Mutations in an antibody Fv modelled against an ArsR family regulator

The target was an ArsR family transcriptional regulator from Mesorhizobium.

Target sequence: MVSYVRQRLAEIQADPALRRRPAKPLSFQKQAVVVAKFLAALAHEKRLLTCIHLMDGERTVTDLLARVGGTQHSLSQHLGMLVEMGIVESRAEGRWRYYSCKSEAAKDVIRVLDLLARNNALPAPPSGALERP

Starting Fv, with heavy (H:) and light (L:) chains each numbered sequentially: VH: QVQLVQSGAEVKKPGSSVKVSCKASGGTFTDYRISWVRQAPGQGLEYLGYINPESGLANYNEKFKGRVTITADKSTSTAYMELSSLRSEDTAVYYCARNRYVFFGGDDYLDVWGQGTMVTVSS VL: DVVMTQSPLSLPVTLGQPASISCRSSQSYLKPLLALVLNWFQQRPGQSPRRLIYKASNRDSGVPDRFSGSGSGTDFTLKISRVEAEDVGVYYCMQDFKPLPTFGQGTKLEIK

Structure prediction before any mutation:
Amino acid sequence: MVSYVRQRLAEIQADPALRRRPAKPLSFQKQAVVVAKFLAALAHEKRLLTCIHLMDGERTVTDLLARVGGTQHSLSQHLGMLVEMGIVESRAEGRWRYYSCKSEAAKDVIRVLDLLARNNALPAPPSGALERP
Amino acid sequence: QVQLVQSGAEVKKPGSSVKVSCKASGGTFTDYRISWVRQAPGQGLEYLGYINPESGLANYNEKFKGRVTITADKSTSTAYMELSSLRSEDTAVYYCARNRYVFFGGDDYLDVWGQGTMVTVSS
Amino acid sequence: DVVMTQSPLSLPVTLGQPASISCRSSQSYLKPLLALVLNWFQQRPGQSPRRLIYKASNRDSGVPDRFSGSGSGTDFTLKISRVEAEDVGVYYCMQDFKPLPTFGQGTKLEIK
């Protein structure tokens, strides 16, 4: 989230036409779009669990699959979504690919959600929402 | 129920290293982070870092990064803190303590402490 | 880095009288949640630290009811309603959110 604002400011500074005008903050509606896309990246149980398991450092795809569950194909799709949003990054070392969480904003959101959940401050899920294995 | 028992006191020369052990009994070792905290004589508590035994990953206070190494051995339920390039300022009691690290679980932050290990650095 | 500032650093108290220790966090955001990660520890002479209070106001098991914690935002208080001889020691606040736990400097409680 902070990186998007910083990036936009850099774009303004690099464009001579934009430099002649005062820098504008994003409108309320544009800020809501940025926040909504960020939240959508985390709004899946597998993506959330992936980020939780990356809180302390990097892990291989094989290790993440064992902990998060599902199929390797679906985990790869989830990792791709997280990478696209700048939440997670990967590196190759030999034949292994390691993923790590690079977004401090994502880690902070997870910490807040953890605190809320531990204190019974989240609403109960709708009836039947937890039935899908 | 959970107990943390540390290794005994050590006397070290400047420039050497020390490795303190912290053996956990009771509970499930991999459900907790093990933290290391030190206290120089007459001084306050200073946090060194922690390890998550489940992953083997550690995080360090930047002040000590490069000199401290925290490890864990799941087979013996034991965490270790090694401090290298010792100076007289490193003379302190070194404590281990646990925090629960199960997301969306209960709250247990530094609720169990080891007895402390005195490390004396002198010529 | 988050800094936890305690006041006073030295607290002489007459037996049976109340004591009050302040703790302030330098954390600049998420202030409504900071109480959930605010802890108080007691360290008696020659002993390991012992948790007294968690989540700013909850007494840990076995802690006498003369100890109470309060506060919100960035400002927290530990109170002892009637100081007893066994209360001598150093008291620390600690906040465990990110990046790592941070202790206050400690408040040394003494009987005068």
């Amino acid at each position: 989230m902070v990186s998007y604002v910083r990036q936009r400011l850099a774009e303004i500074q690099a464009d001579p036409a934009l430099r002649r005008r005062p820098a504008k903050p994003l409108s309320f509606q544009k800020q809501a779009v940025v926040v909504a896309k960020f939240l959508a990246a985390l709004a899946h149980e597998k993506r959330l669990l992936t980020c939780i398991h990356l809180m302390d450092g990097e892990r291989t795809v094989t290790d993440l699959l064992a902990r998060v569950g599902g199929t390797q194909h679906s985990l790869s799709q989830h990792l791709g979504m997280l990478v696209e949003m700048g939440i997670v990054e990967s590196r190759a070392e030999g034949r292994w690919r390691y993923y790590s969480c690079k977004s401090e904003a994502a880690k902070d959101v997870i910490r807040v959600l953890d605190l809320l959940a531990r204190n019974n401050a989240l609403p109960a899920p709708p009836s039947g929402a937890l039935e899908r294995p | 129920q959970v107990q943390l028992v540390q290794s005994g006191a050590e006397v070290k020369k400047p420039g050497s290293s020390v490795k303190v052990s912290c053996k956990a009994s009771g509970g499930t070792f991999t459900d907790y982070r093990i933290s290391w905290v030190r206290q120089a004589p007459g001084q306050g508590l200073e946090y060194l870092g922690y390890i998550n035994p489940e992953s083997g990953l550690a995080n360090y206070n930047e002040k000590f990064k490069g000199r401290v190494t925290i490890t864990a051995d799941k087979s013996t339920s034991t965490a270790y803190m090694e401090l290298s390039s010792l100076r007289s300022e490193d003379t302190a009691v070194y404590y281990c303590a646990r925090n629960r690290y199960v997301f969306f679980g209960g709250d247990d932050y530094l609720d169990v402490w080891g007895q402390g290990t005195m490390v004396t650095v002198s010529s | 880095d988050v800094v936890m500032t305690q006041s006073p650093l030295s607290l002489p108290v007459t037996l049976g009288q109340p004591a009050s220790i302040s703790c302030r966090s330098s954390q600049s955001y998420l202030k409504p949640l900071l109480a959930l990660v605010l802890n108080w520890f007691q360290q008696r002479p020659g002993q390991s630290p012992r948790r007294l209070i968690y989540k700013a106001s909850n007494r840990d098991s076995g802690v006498p009811d003369r100890f109470s914690g309060s506060g919100s935002g960035t400002d927290f208080t530990l109170k002892i309603s009637r100081v007893e001889a066994e209360d001598v020691g150093v008291y620390y606040c600690m906040q465990d959110f990110k990046p790592l736990p941070t202790f206050g400097q400690g408040t040394k409680l003494e009987i005068k």

Every structure and every effect on binding described here came from computation, and none was measured.

We began with L:L36N, taking the starting design as the reference, the best design so far. In CDR-L1, L:Leu36 rested against target Asn119. The candidate's affinity was estimated to be far lower than the reference's. It could not be placed reliably on the target, so we can only infer that a small amide was a poor substitute for leucine's nonpolar surface.

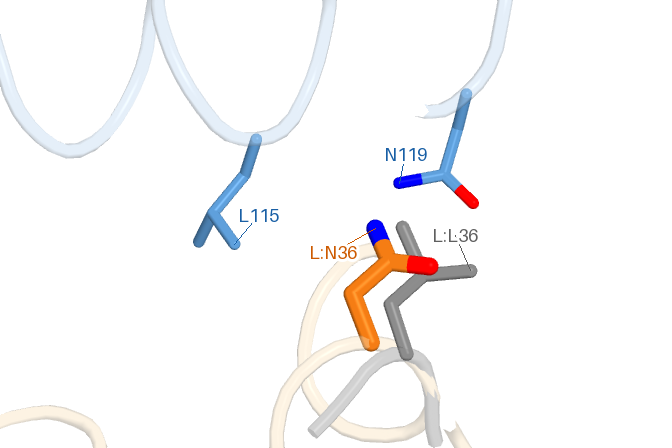
L:L36N beside target Leu115 and Asn119, with the old side chain gray, the new one orange and target residues blue, as in all close-ups. These views use one predicted model apiece and draw its polar contacts as dashes; some don't hold up in repeat predictions, and the text doesn't count them.

Next came H:R33H in CDR-H1, where the arginine formed a salt bridge with target Asp56. Given this mutation, binding was expected to diminish. Again no trustworthy arrangement of the complex emerged. Histidine is shorter and mostly neutral, so losing the charge pairing was a plausible cause.

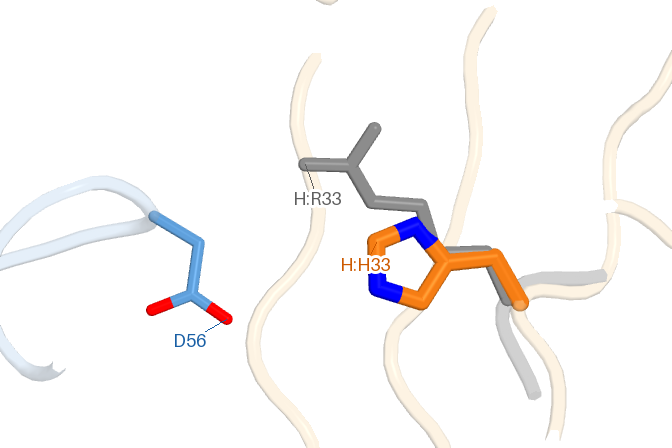
H:R33H beside target Asp56.

H:D111V changed an aspartate at the base of CDR-H3 that had no consistent contact with the target. This candidate was predicted to be a stronger binder, and it became the reference. The valine made no lasting contact either, and elsewhere L:Lys98 stopped packing against target Asp108. The contacts did not explain the gain, though an effect on the loop's shape was possible.

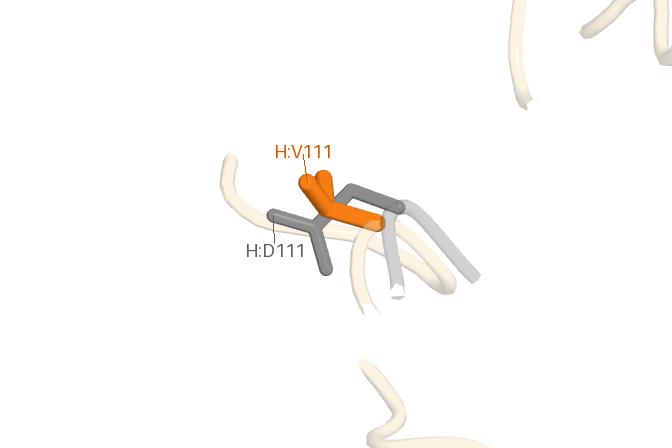
H:D111V, with no target residue near enough to draw.

With H:D111V carried forward, we turned to H:Y50T in CDR-H2. The tyrosine lay against target Asp56 and hydrogen bonded to it. The mutation was computed to be unfavorable. Threonine did not engage the target, presumably because its hydroxyl sat too near the backbone to span the distance that the ring had covered.

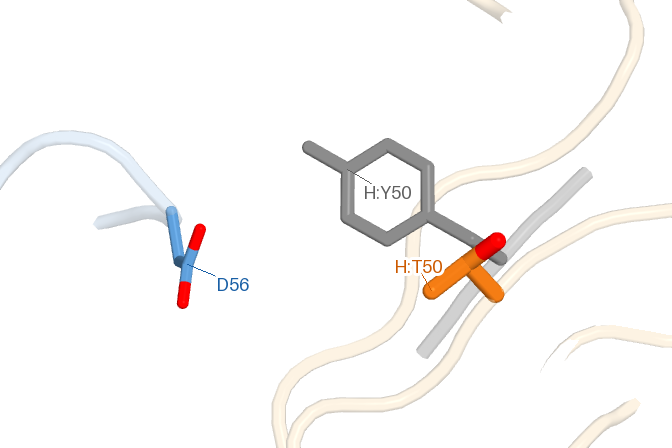
H:Y50T beside target Asp56.

L:L36R took us back to the CDR-L1 leucine, which in this reference touched both target Leu115 and Asn119. Estimated affinity fell below that of the reference. Arginine only grazed Asn119, and L:Leu30 lost its packing against target Val112. Taken with the asparagine result, this suggested that the position needed a nonpolar side chain to seat the loop on the helix.

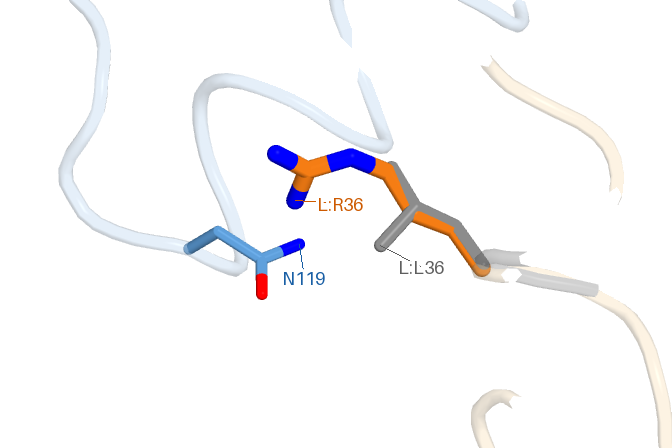
L:L36R near target Asn119, with the old binder superimposed on the new pose.

In the same loop, L:Y29N replaced a tyrosine that hydrogen bonded to target Asp108. The expectation for this candidate was diminished binding. Asparagine held no persistent contact with the target. Although it can donate a hydrogen bond, it was probably too short to deliver one here.

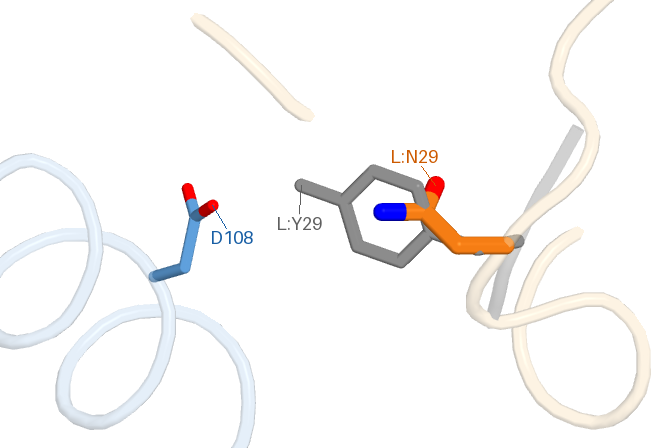
L:Y29N beside target Asp108.

H:V102R altered a CDR-H3 valine that just brushed target Arg118. The candidate was predicted to bind about as well as the reference, which stayed in place. The new residue hydrogen bonded to Arg118 through its backbone. Such a bond does not use arginine's charged tip, which may be why the larger side chain brought no clear benefit.

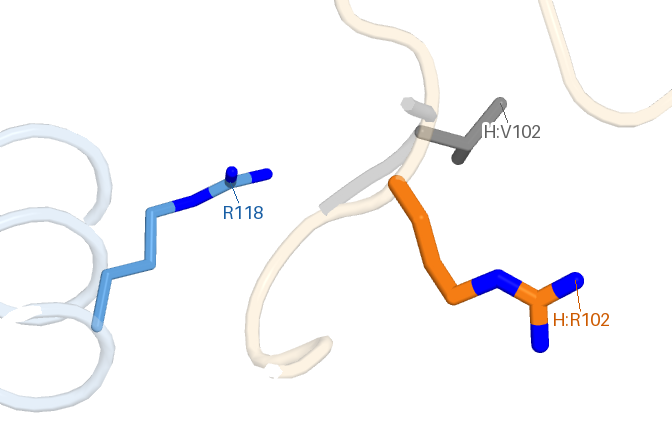
H:V102R near target Arg118, with the old binder superimposed on the new pose.

L:Y29R put a positive charge in place of the tyrosine that hydrogen bonded to target Asp108. The modelled effect was unfavorable. Arginine did form a salt bridge with Asp108, but L:Lys98 no longer packed against target Arg111. Since neither asparagine nor arginine matched tyrosine, its combination of reach and a rigid, neutral ring probably mattered. Notice that a new salt bridge need not improve an interface.

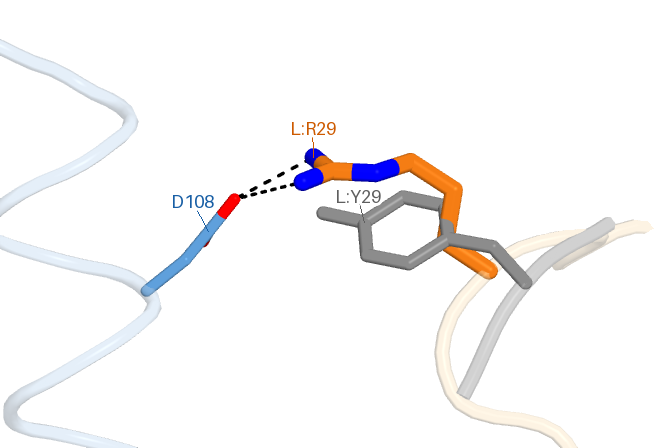
L:Y29R beside target Asp108.

H:V102D brought an acid to the valine position that lightly touched target Arg118. Affinity was estimated to be far below the reference's, and the complex could not be modelled with confidence. With no contacts to inspect, the reason stayed uncertain. Valine and arginine were both tolerated, so perhaps negative charge was unwelcome in a loop that already carried aspartates and faced target Asp114.

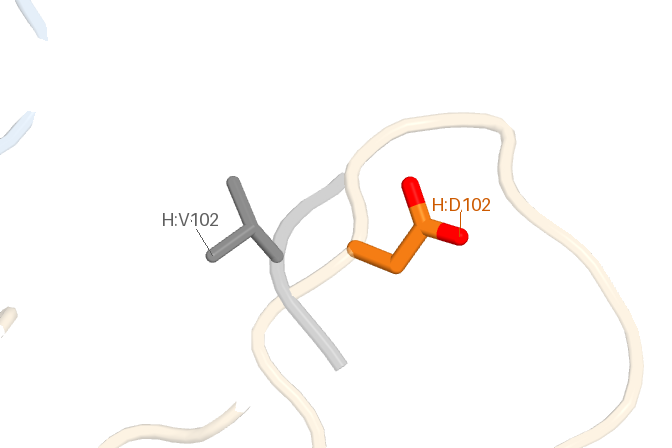
H:V102D superimposed on the earlier design's pose, with no target residue near enough to draw.

In CDR-H2, H:L57N replaced a leucine lying across target Asp56 and Gly57. Binding was expected to improve, and this candidate became the reference. Asparagine kept that packing and added a hydrogen bond to the backbone of target Glu58. Farther away, H:Tyr109 gained packing and a hydrogen bond with target Arg118. A loop often exposes backbone polar groups, so a small amide likely suited this surface better than a hydrocarbon did.

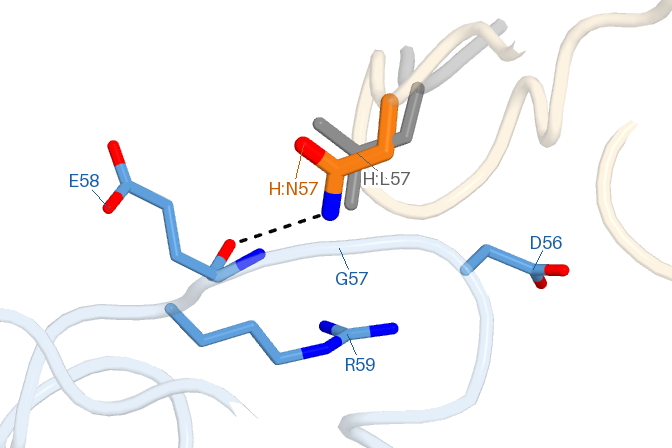
H:L57N beside target Asp56, Gly57, Glu58 and Arg59.

Now carrying H:D111V/H:L57N, we came to L:P99S in CDR-L3, where proline made only glancing contact with target Arg111. The candidate was modelled as a roughly equal binder and was not kept. Serine touched Arg111 just as lightly. L:Lys98 gained a salt bridge to target Glu104 but lost its packing with Arg111, while H:Tyr109 let go of target Arg118. The gains and losses may have cancelled.

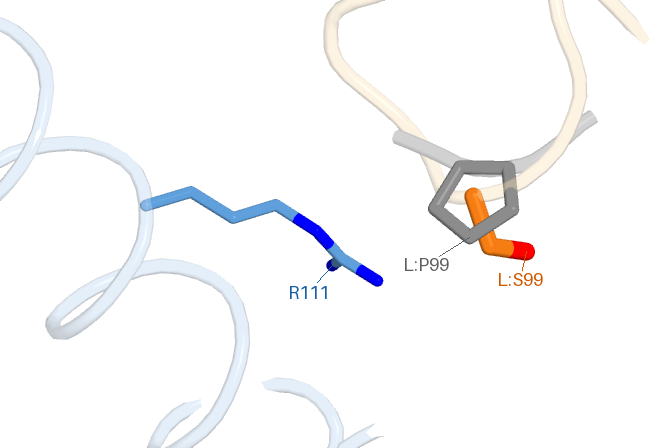
L:P99S beside target Arg111.

H:N57F exchanged the asparagine that covered target Asp56 and Gly57 and bonded to the Glu58 backbone. The prediction was unfavorable. Phenylalanine preserved the packing but could not make the hydrogen bond, and H:Ser55 took over from H:Asn59 in bonding to the Asp56 backbone. With both leucine and phenylalanine behind asparagine, polar contact with the target backbone looked like the useful feature.

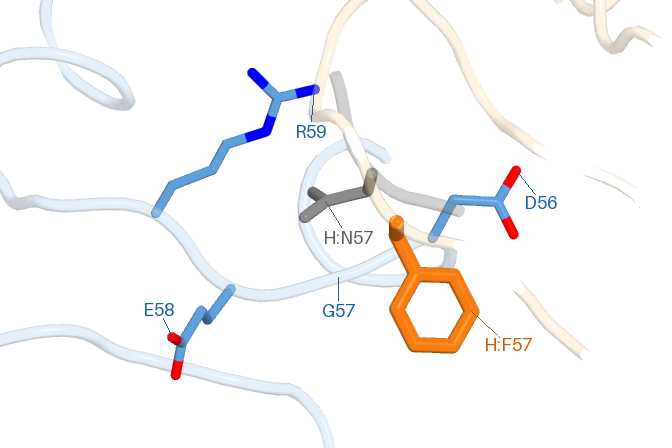
H:N57F beside target Asp56, Gly57, Glu58 and Arg59.

Nearby, H:S55I enlarged a CDR-H2 serine that scarcely reached target Arg59. The estimated affinity was lower than the reference's. Isoleucine spread over target Asp56, Gly57 and Arg59, but H:Asn57 lost its hydrogen bond to the Glu58 backbone. The added bulk seemed to disturb a neighboring interaction worth more than the new packing.

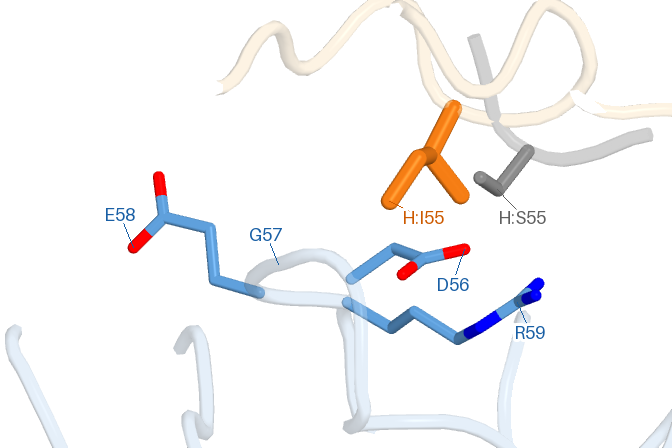
H:S55I beside target Asp56, Gly57, Glu58 and Arg59.

H:G106W placed a large ring on a CDR-H3 glycine that skimmed target Arg118. Binding was expected to be essentially unaltered, and the reference stood. Tryptophan found no stable partner on the target, while H:Lys74 came near the similarly charged target Arg67. There was apparently room for the ring but little for it to grip.

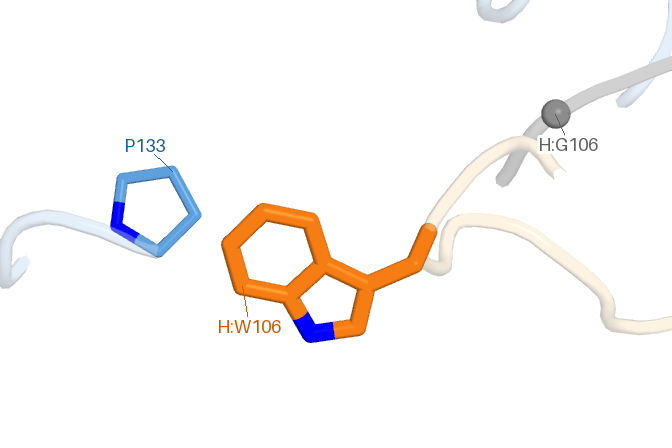
H:G106W with target Pro133, the old binder superimposed on the new pose.

Also in CDR-H3, H:F103N removed a ring that nestled against target Ile52, Met55, Ile110 and Asp114. The candidate was predicted to be about as effective as the reference and was not adopted. Asparagine gave up that packing and bonded to Asp114 through its backbone. H:Arg100 gained a salt bridge to Asp114 and H:Val102 packed against it, while H:Tyr109 left target Arg118 and H:Lys74 approached target Arg67. The new contacts around Asp114 may have compensated for the missing ring.

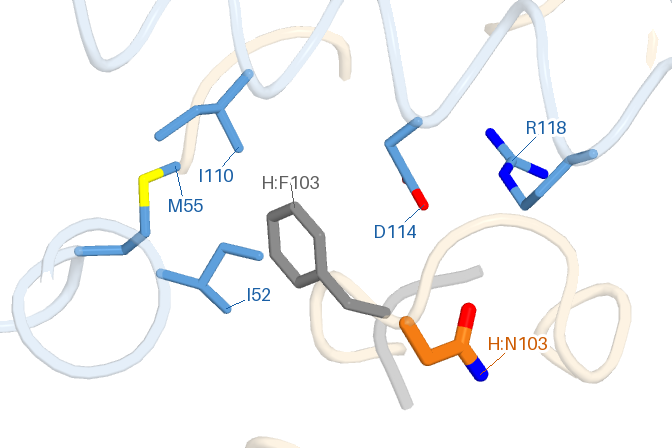
H:F103N among target Ile52, Met55, Ile110, Asp114 and Arg118.

H:E54Q neutralized a CDR-H2 glutamate that formed salt bridges with target Arg59 and Arg67, packed against the latter, and sat near the acidic target Asp63. It had no clear computed effect and was not kept. Glutamine hydrogen bonded to Arg59 and still leaned on Arg67. H:Arg100 gained a salt bridge with target Asp114, and H:Tyr109 lost its hold on target Arg118. Relief of repulsion from Asp63 may have helped offset the lost charge pairing.

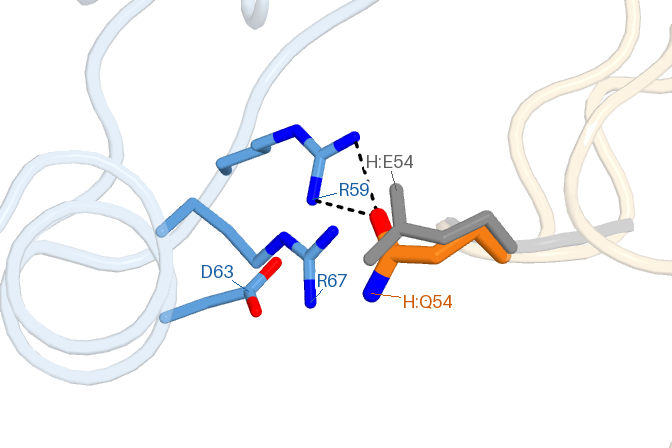
H:E54Q beside target Arg59, Asp63 and Arg67.

H:N52D charged a CDR-H2 position whose asparagine touched target Asp56 and hydrogen bonded to it. Affinity was estimated to drop relative to the reference. Aspartate gained a salt bridge with target Arg59 but remained pressed against Asp56, now without the hydrogen bond, and H:Tyr109 lost contact with target Arg118. Turning a donor into a like charge beside Asp56 probably cost more than the bridge returned.

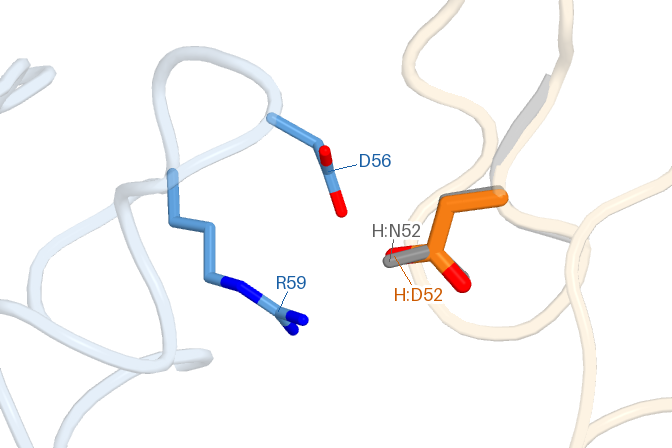
H:N52D beside target Asp56 and Arg59.

The best design overall was therefore H:D111V/H:L57N. It was predicted to bind far better than the starting Fv, with moderate confidence in the modelled interface.

Final sequence: VH: QVQLVQSGAEVKKPGSSVKVSCKASGGTFTDYRISWVRQAPGQGLEYLGYINPESGNANYNEKFKGRVTITADKSTSTAYMELSSLRSEDTAVYYCARNRYVFFGGDDYLVVWGQGTMVTVSS VL: DVVMTQSPLSLPVTLGQPASISCRSSQSYLKPLLALVLNWFQQRPGQSPRRLIYKASNRDSGVPDRFSGSGSGTDFTLKISRVEAEDVGVYYCMQDFKPLPTFGQGTKLEIK

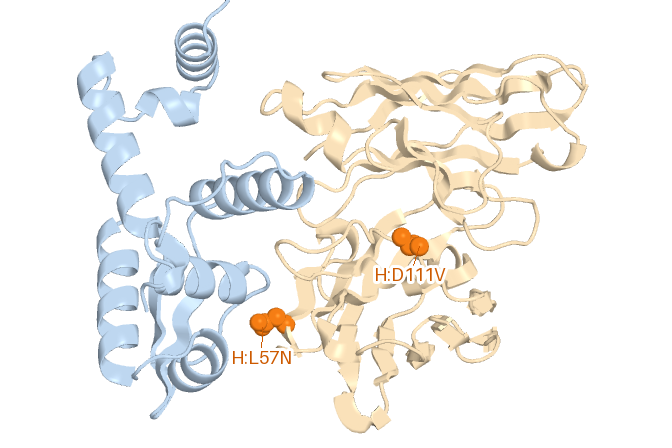
The whole final complex, with the target pale blue, the binder pale orange and the side chains of H:D111V/H:L57N as orange spheres.

So what did this target want from a binder? At its loop from Asp56 to Arg59, the predictions favored well-placed polar groups: a positive charge at H:Arg33, a long hydrogen bond donor at H:Tyr50, a neutral donor at H:Asn52, and a small amide at H:Asn57 to meet the backbone. H:Glu54 could give up its charge at little predicted cost.

Along the target helix from Asp108 to Asn119, they favored L:Tyr29 against Asp108 and the nonpolar L:Leu36 against Leu115 and Asn119. L:Leu30, L:Leu33, L:Val37 and L:Phe97 also covered that helix, although none was mutated. In CDR-H3, valine was preferred to aspartate at H:111, away from the contact surface. H:Phe103 and H:Gly106 each tolerated the replacement tried, while the packing of H:Phe104 and the salt bridge from H:Asp107 to target Arg118 went untested.

The predictions argued against acids at H:52 and H:102, hydrophobic bulk at H:55 and H:57, polar side chains at L:36, and shortening the residues that reached target Asp56 and Asp108. Above all, they favored adding a contact only where the existing hydrogen bonds and packing could be preserved.